Client: The target is an ArnR1-like winged helix-turn-helix domain-containing protein from Candidatus Moranbacteria, possibly just one domain of it. Its sequence is: MSTNRYSRIIAVLADTKRPLSILLLTRRVNERYLKEYAPSLVGGDVKILIAQGFIEIDDKKCFLLTSLGITCSEANGEKDRSNDRFCLV

The starting design, a 91-residue minibinder, is: DELIEDVRIVRRYLQNPKASKDDLNILFDVIENIVDRFKSKKAKKEVKKLLRKARRAQKAAEKNPSALRDYRRLRIRLAELLKRAVKEELQ

Computed backbone of the complex, before any changes:
């Protein structure tokens, strides 16, 4: 599993500034980063990010960043293209 | 609203004969979430009934490749029903 995919998911959620379904999240990650990730692959990543406290799920089964996720996205933006490790603050 | 875009994506996957099992399971869960928010009890019942048939057909196709054609036909019927049901919900 690539750590870059976690940061890509977080970056998309930070940029859209509204909750996204798994289908829209996957589409936007693929469009922004020129990837063809399957929804099931991104879904597995999101489950991990929820367990780690970066993402939460709303009552419509859409995903948004927690406060920790927002902090992570801001730290990753400052270290643009240095994505060897996930969420270094 | 993101509903129209979600339905469009769902229908594309349902109509794709190469869509994977894991992706289709995600789609079925998304359809169920959308349908649970329908106001029309008739539309909710119709979509849920066809969704149950599609889930059963998927399991049959896993055990017997000869069941794949019927499963794919059910997916196409589900895509058409979902389009109609969402259109009625937005009126």
């Amino acid at each position: 599993m690539s750590t870059n995919r976690y940061s890509r998911i977080i970056a998309v959620l930070a940029d859209t500034k509204r909750p996204l379904s798994i289908l829209l999240l996957t589409r936007r990650v693929n469009e922004r980063y020129l990837k063809e990730y399957a929804p099931s692959l991104v879904g597995g990543d999101v489950k991990i990010l929820i367990a780690q406290g970066f993402i939460e799920i709303d009552d419509k089964k859409c995903f948004l960043l927690t406060s920790l996720g927002i902090t992570c996205s801001e730290a990753n933006g400052e270290k643009d293209r240095s994505n060897d490790r996930f969420c270094l603050v | 609203d993101e509903l129209i875009e979600d339905v469009r994506i769902v229908r594309r996957y349902l109509q794709n004969p190469k869509a994977s099992k894991d992706d289709l399971n995600i789609l079925f869960d998304v359809i169920e979430n959308i349908v649970d928010r329908f106001k029309s009890k008739k539309a909710k019942k119709e979509v849920k009934k066809l969704l149950r048939k599609a889930r059963r057909a998927q399991k049959a196709a896993e055990k017997n490749p000869s069941a794949l054609r019927d499963y794919r036909r059910l997916r196409i019927r589900l895509a058409e029903l979902l389009k109609r049901a969402v259109k009625e919900e937005l009126q």

Where do they meet?

Consultant: The binder's first two helices cover a target surface that includes nonpolar Leu23, Leu24 and Pro39, the hydroxyls of Ser21 and Ser40, and positively charged Arg18, Arg27, Arg28, Lys60 and Lys61. Every structure and every effect on binding here is a computational judgment from a prediction model, not a measurement.

Client: In the first step, what happens to binding with D6P? The binder's Asp6, in helix 1, hydrogen-bonds to the target's Ser21.

Consultant: Binding probably deteriorates, and the starting design remains the incumbent, the best so far. The variant cannot be placed reliably. Proline offers no side-chain hydrogen bond and likely distorts the helix.

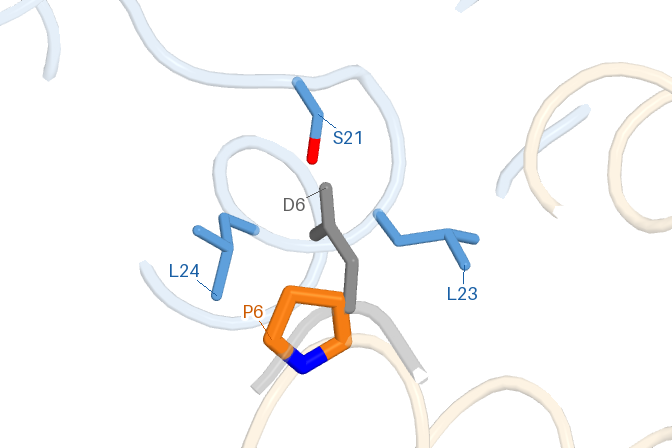
D6P near the target's Ser21, Leu23 and Leu24, with the old side chain gray, the new one orange and target residues blue. Only one of the repeated predictions is pictured each time, with dashes for its possible hydrogen bonds; some don't hold up in repeat predictions, and the text doesn't count them.

Client: The binder's Glu2 forms a salt bridge with the target's Arg18 and rests against Leu24. Would an E2K variant lose grip?

Consultant: Yes, its predicted grip loosens, so the incumbent stands. No dependable complex emerges, plausibly because lysine turns attraction to Arg18 into repulsion.

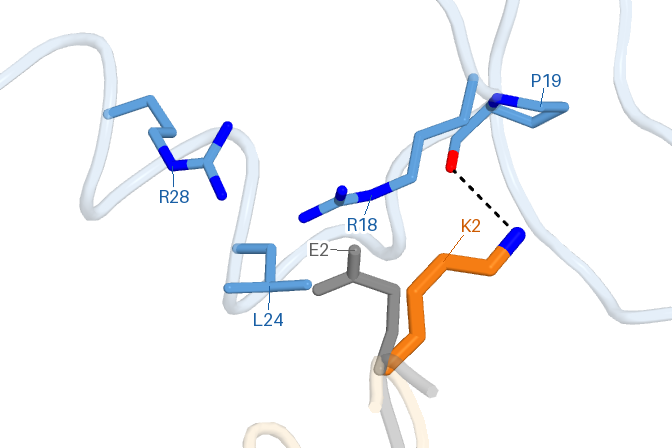
E2K beside the target's Arg18, Leu24 and Arg28.

Client: Tyr13 in helix 1 leans on the target's Pro39. Is Y13L likely to make the binder stickier?

Consultant: No, likely unchanged, and Tyr13 stays. Leucine only grazes the target's Leu23 and Pro39, which suggests that an aromatic ring is not essential here.

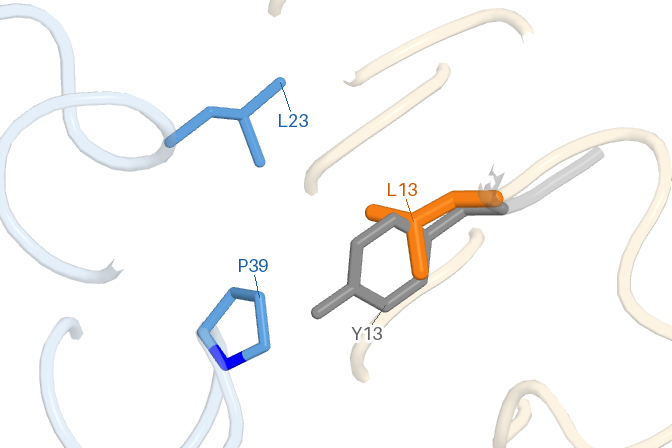
Y13L with the target's Leu23 and Pro39.

Client: What happens with R12K? The binder's Arg12 has no lasting contact with the target.

Consultant: Binding probably stays level, so the substitution is dropped. Lysine keeps the charge and finds no partner either. The binder's Ile26 picks up the target's Pro39, without evident benefit.

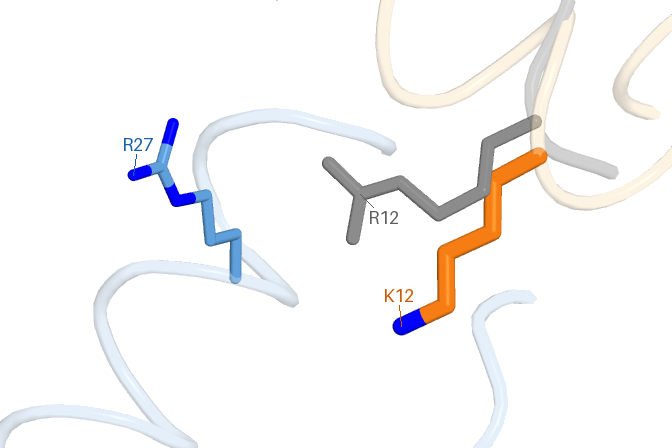
R12K near the target's Arg27.

Client: Val30, in the binder's helix 2, sits against the target's Leu23. Would V30L lose grip?

Consultant: Yes, its grip is expected to loosen, and valine stays. The binding arrangement becomes uncertain. Leucine is also nonpolar but reaches farther, so space may be tight here.

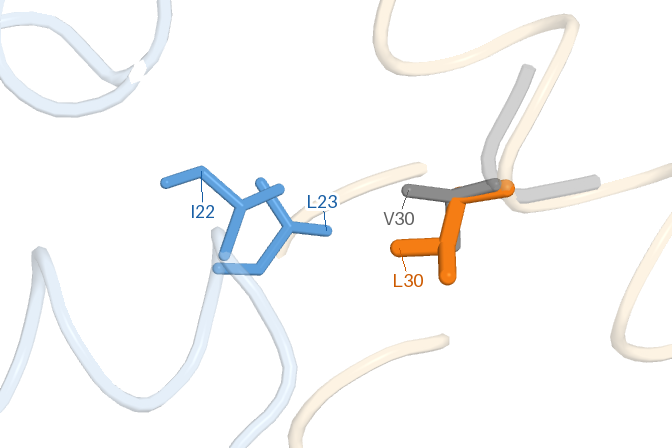
V30L with the target's Ile22 and Leu23.

Client: Is Y13R likely to make the binder stickier, with arginine replacing the ring that meets the target's Pro39?

Consultant: No, likely far less sticky, and the incumbent holds. There is no trustworthy pose to inspect. Since leucine is tolerated, the trouble may be a positive charge beside nonpolar Pro39, on a target face already rich in arginine.

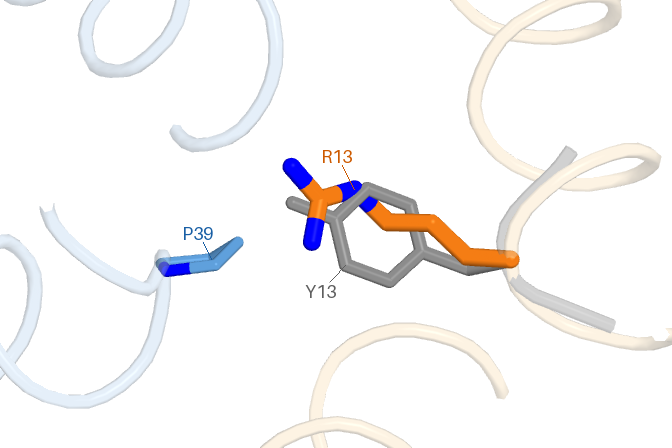
Y13R beside the target's Pro39.

Client: What happens with I9Y, D22M, D23N and I26W together? The binder's Ile9 touches the target's Leu23 and Arg27. In helix 2, Asp22 brushes the target's Ser40, Ile26 rests on it, and Asp23 hydrogen-bonds to it while touching Pro39.

Consultant: Binding probably deteriorates sharply, so none is kept. The model cannot settle on a complex. Two large aromatics may crowd the interface, and asparagine changes the hydrogen bonding, but no single substitution can be blamed.

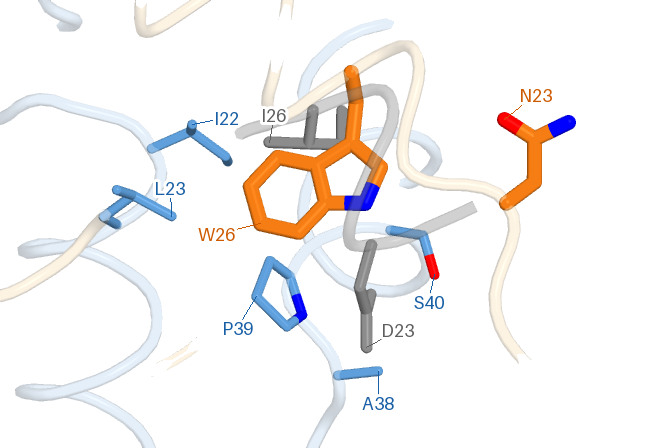
I26W and D23N, laid onto the earlier design's pose, with the target's Leu23, Pro39 and Ser40.

Client: Would a variant with Y13F, D22T, I26S and V30M lose grip? The old residues meet the target's Pro39, Ser40 (lightly), Ser40 again and Leu23, respectively.

Consultant: Yes, its predicted grip loosens greatly, and the set is discarded. Its placement is unreliable. Serine gives up nonpolar surface and methionine lengthens position 30, but their effects cannot be separated from the others.

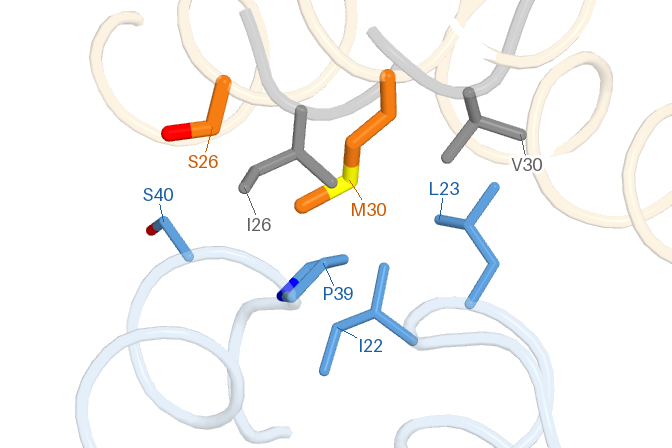
V30M and I26S with the target's Ile22, Leu23, Pro39 and Ser40.

Client: The binder's Asp23 touches the target's Pro39 and hydrogen-bonds to both the backbone and side chain of Ser40. Is D23P likely to be stickier?

Consultant: No, likely much less sticky, so Asp23 stays. No convincing complex forms in the model. Proline cannot make those bonds and may also strain helix 2.

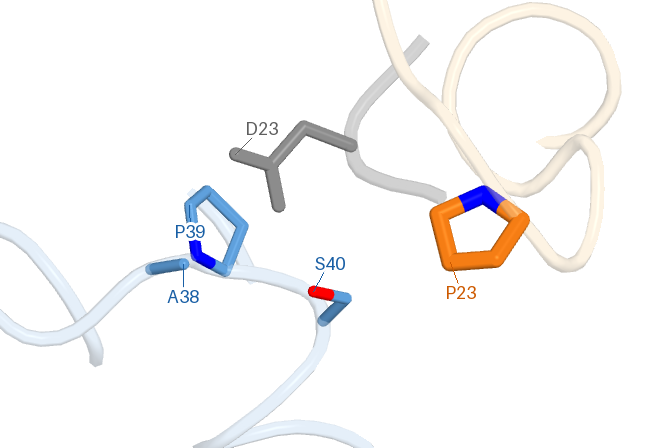
D23P, laid onto the earlier design's pose, near the target's Ala38, Pro39 and Ser40.

Client: What happens if D23K replaces that same partner of the target's Ser40?

Consultant: Binding probably deteriorates severely, leaving the incumbent in place. Again the pose is uncertain. Lysine suits helices but cannot accept hydrogen bonds through its side chain, so both results point to the value of aspartate's carboxylate.

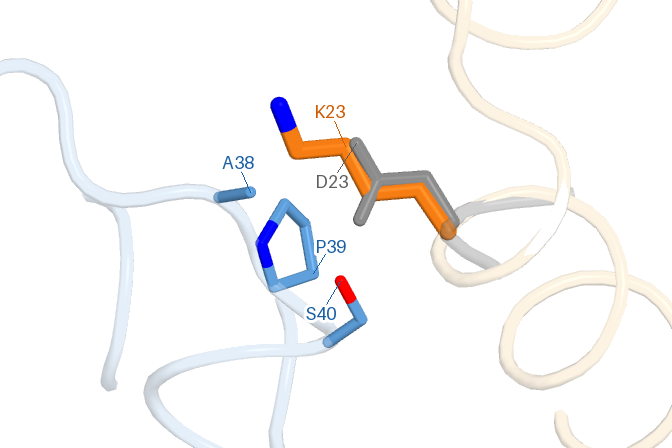
D23K, laid onto the earlier design's pose, near the target's Ala38, Pro39 and Ser40.

Client: Would E2D lose grip? It shortens the binder's Glu2, which pairs with the target's Arg18 and touches Leu24.

Consultant: No, its predicted grip tightens greatly, and it becomes the incumbent. Asp2 keeps the salt bridge and the Leu24 contact, so the contacts do not explain the gain. Perhaps the shorter acid holds its charge in place with less flexibility.

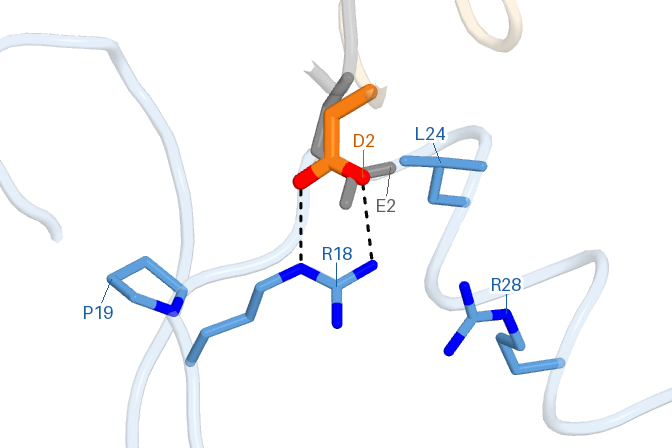
E2D beside the target's Arg18, Leu24 and Arg28.

Client: In this incumbent, the binder's Ile26 lies against the target's Pro39 and Ser40. Is I26V likely to make it stickier?

Consultant: Yes, likely stickier, and Val26 is carried forward. It touches the same residues. One possibility is that shedding a carbon lets helix 2 seat more comfortably while staying nonpolar.

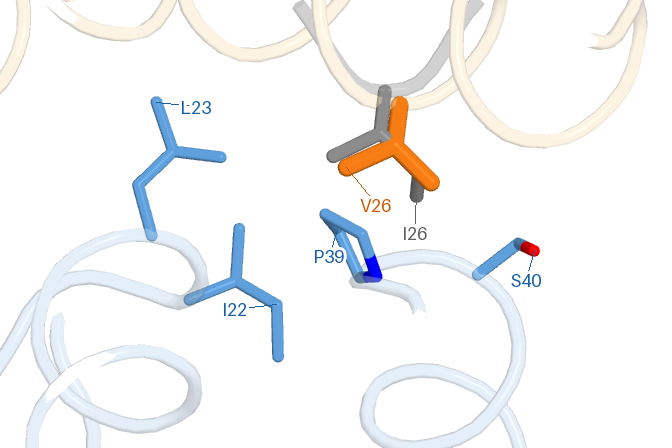
I26V with the target's Leu23, Pro39 and Ser40.

Client: What happens with E5D, V26F, L27M and R37K? The binder's Glu5 pairs with the target's Arg27 and touches Leu24, Val26 meets Pro39 and Ser40, and Leu27 meets Leu23. The binder's Arg37 touches Lys60 and hydrogen-bonds to the backbone of Asp59.

Consultant: Binding probably deteriorates sharply, and all are rejected. The variant has no reliable placement. Phenylalanine may be too bulky where valine fits, or Asp5 too short to reach the target's Arg27, but this step isolates neither.

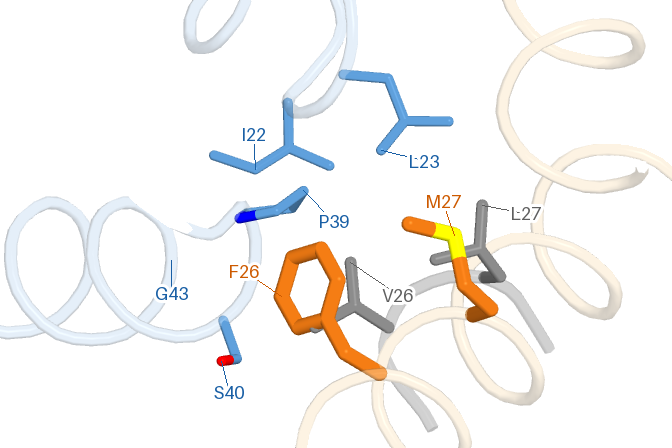
V26F and L27M with the target's Leu23, Pro39, Ser40 and Gly43.

Client: Would R12K lose grip on the present incumbent, where the binder's Arg12 still has no regular partner?

Consultant: No, its predicted grip stays about the same, and arginine remains. Lysine also stays clear of the target, which probably explains the indifference.

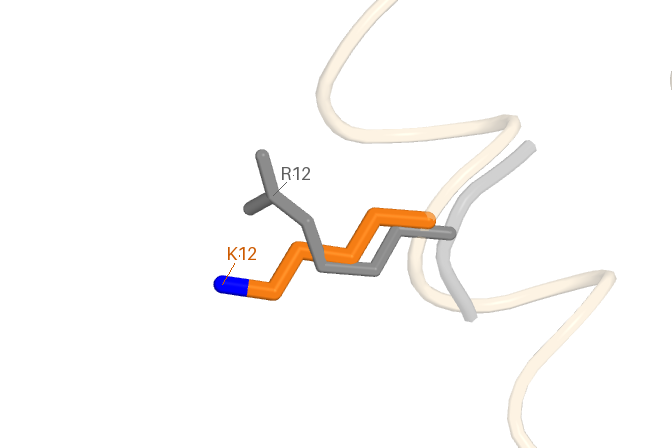
R12K, with no target residue close enough to draw.

Client: Val10 in helix 1 only skims the target's Leu23. Is V10I likely to make the binder stickier?

Consultant: Yes, likely stickier, giving a new incumbent. Ile10 makes firm contact with Leu23, its extra carbon apparently closing a small nonpolar gap.

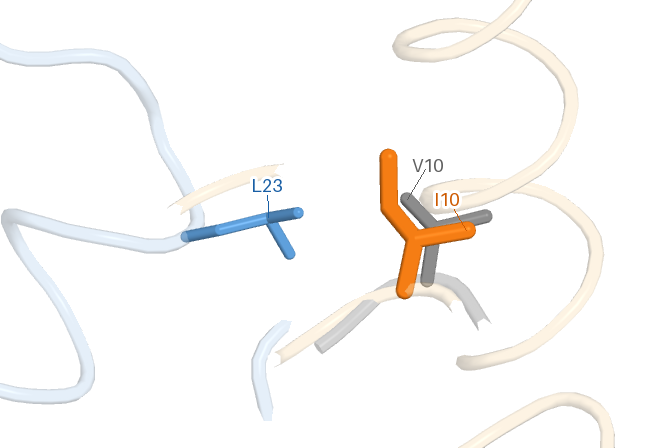
V10I beside the target's Leu23.

Client: What happens with V30Y, at the binder's valine that also rests on the target's Leu23?

Consultant: Binding probably deteriorates a great deal, so Val30 stays. Tyrosine touches the target's Ser21 as well as Leu23, but the binder's Glu5 loses contact with Leu24. As with leucine here, the bulk likely disturbs how the binder sits.

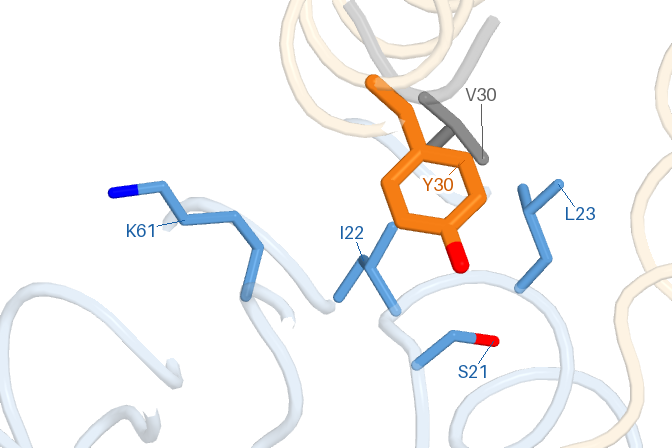
V30Y among the target's Ser21, Ile22, Leu23 and Lys61.

Client: The binder's Lys83, in helix 4, makes no consistent target contact. Would K83A lose grip?

Consultant: No, its grip is expected to stay the same, and it is not adopted. Alanine touches nothing on the target either, so this position seems to lie outside the interface.

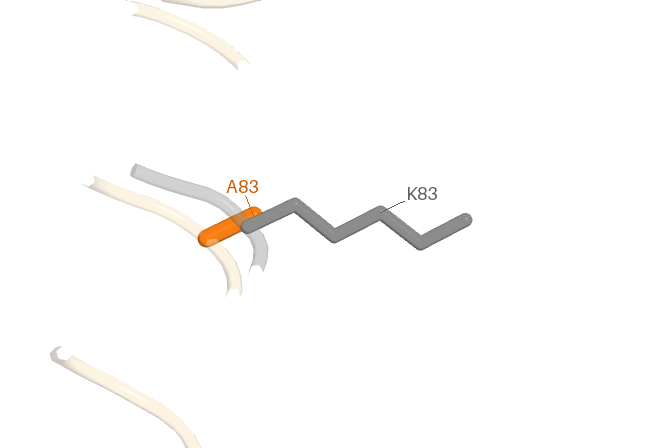
K83A, with no target residue close enough to draw.

Client: Are D6E, R8E, L27T and R77A together likely to make the binder stickier? Its Asp6 hydrogen-bonds to the target's Ser21, Arg8 sits near the target's like-charged Arg27, Leu27 now just brushes Leu23, and Arg77 has no target partner.

Consultant: Yes, likely stickier, and all four enter the incumbent. Glu6 keeps the Ser21 bond and reaches the target's Leu24. Glu8, Thr27 and Ala77 make no persistent target contact, while the binder's Glu5 gains a salt bridge to Arg28. Relief of repulsion and extra packing are plausible causes, but the credit belongs to the set.

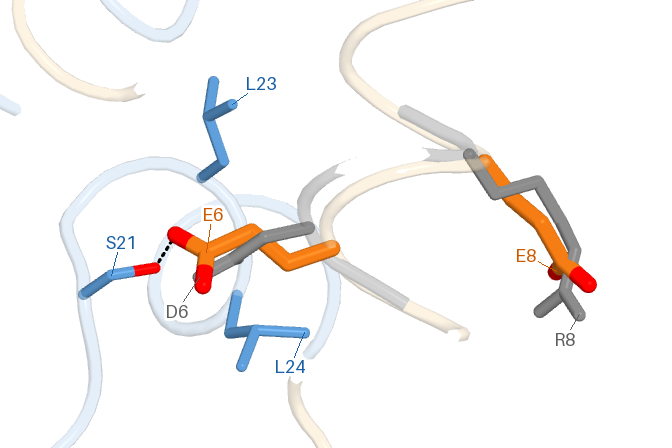
D6E and R8E with the target's Ser21, Leu23 and Leu24.

Client: What happens with I9T, R12K, Y13V and D22T? The binder's Ile9 now contacts the target's Leu23, Leu24 and Arg27, and Arg12 lies near that arginine. Tyr13 rests on Pro39, and Asp22 grazes Ser40.

Consultant: Binding probably deteriorates sharply, so the incumbent stands. Thr9 retains the target's Leu23 and Arg27, hydrogen-bonding to the latter, but loses Leu24. Lys12 remains near Arg27. The binder's Thr22 settles on Ser40 and Thr27 on Leu23, yet Val13 and Val26 both lose Pro39. Lost nonpolar packing may outweigh the additions, though no substitution is singled out.

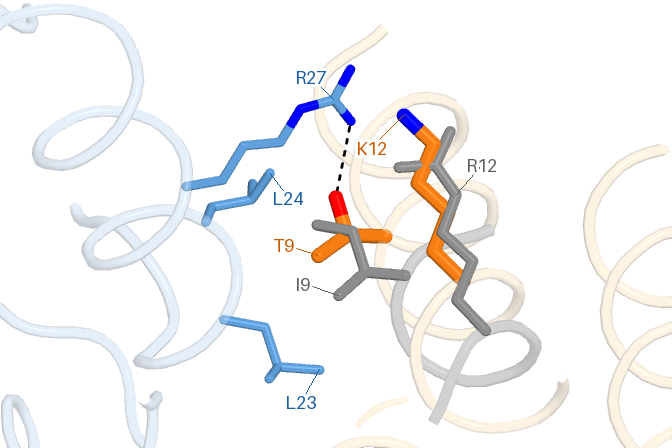
I9T and R12K with the target's Leu23, Leu24 and Arg27.

Client: Which design comes out best overall?

Consultant: The one carrying E2D, D6E, R8E, V10I, I26V, L27T and R77A. It is predicted to bind far better than the start, with a confidently modelled interface. Its sequence is: DDLIEEVEIIRRYLQNPKASKDDLNVTFDVIENIVDRFKSKKAKKEVKKLLRKARRAQKAAEKNPSALRDYRRLRIALAELLKRAVKEELQ

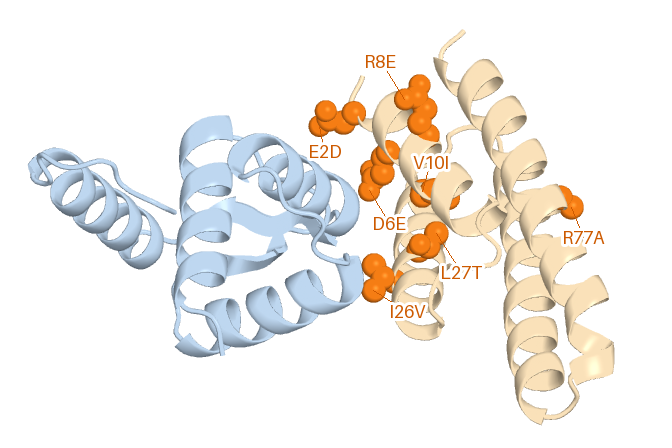
The final complex, with the target pale blue, the binder pale orange and side chains that differ from the start as orange spheres.

Client: So what does this target want from a binder?

Consultant: The predictions favor acids along helix 1: a short Asp2 for the target's Arg18, Glu5 for Arg27 and Arg28, and an acid at position 6 to hydrogen-bond with Ser21. In helix 2, they favor Asp23 for the target's Ser40.

Between these, they favor closely fitted nonpolar side chains. The binder's Ile9, Ile10 and Val30 surround the target's Leu23, Val26 meets Pro39 and Ser40, and position 13 takes tyrosine or leucine beside Pro39. The binder's Asn33 and Arg37 touch the target's Lys61 and Lys60, though neither is changed alone.

They disfavor positive charge at binder positions 2, 13 and 23, proline at 6 or 23, and bigger side chains at 30. Bulky aromatics at 26 are suspect too, although they appear only alongside other substitutions.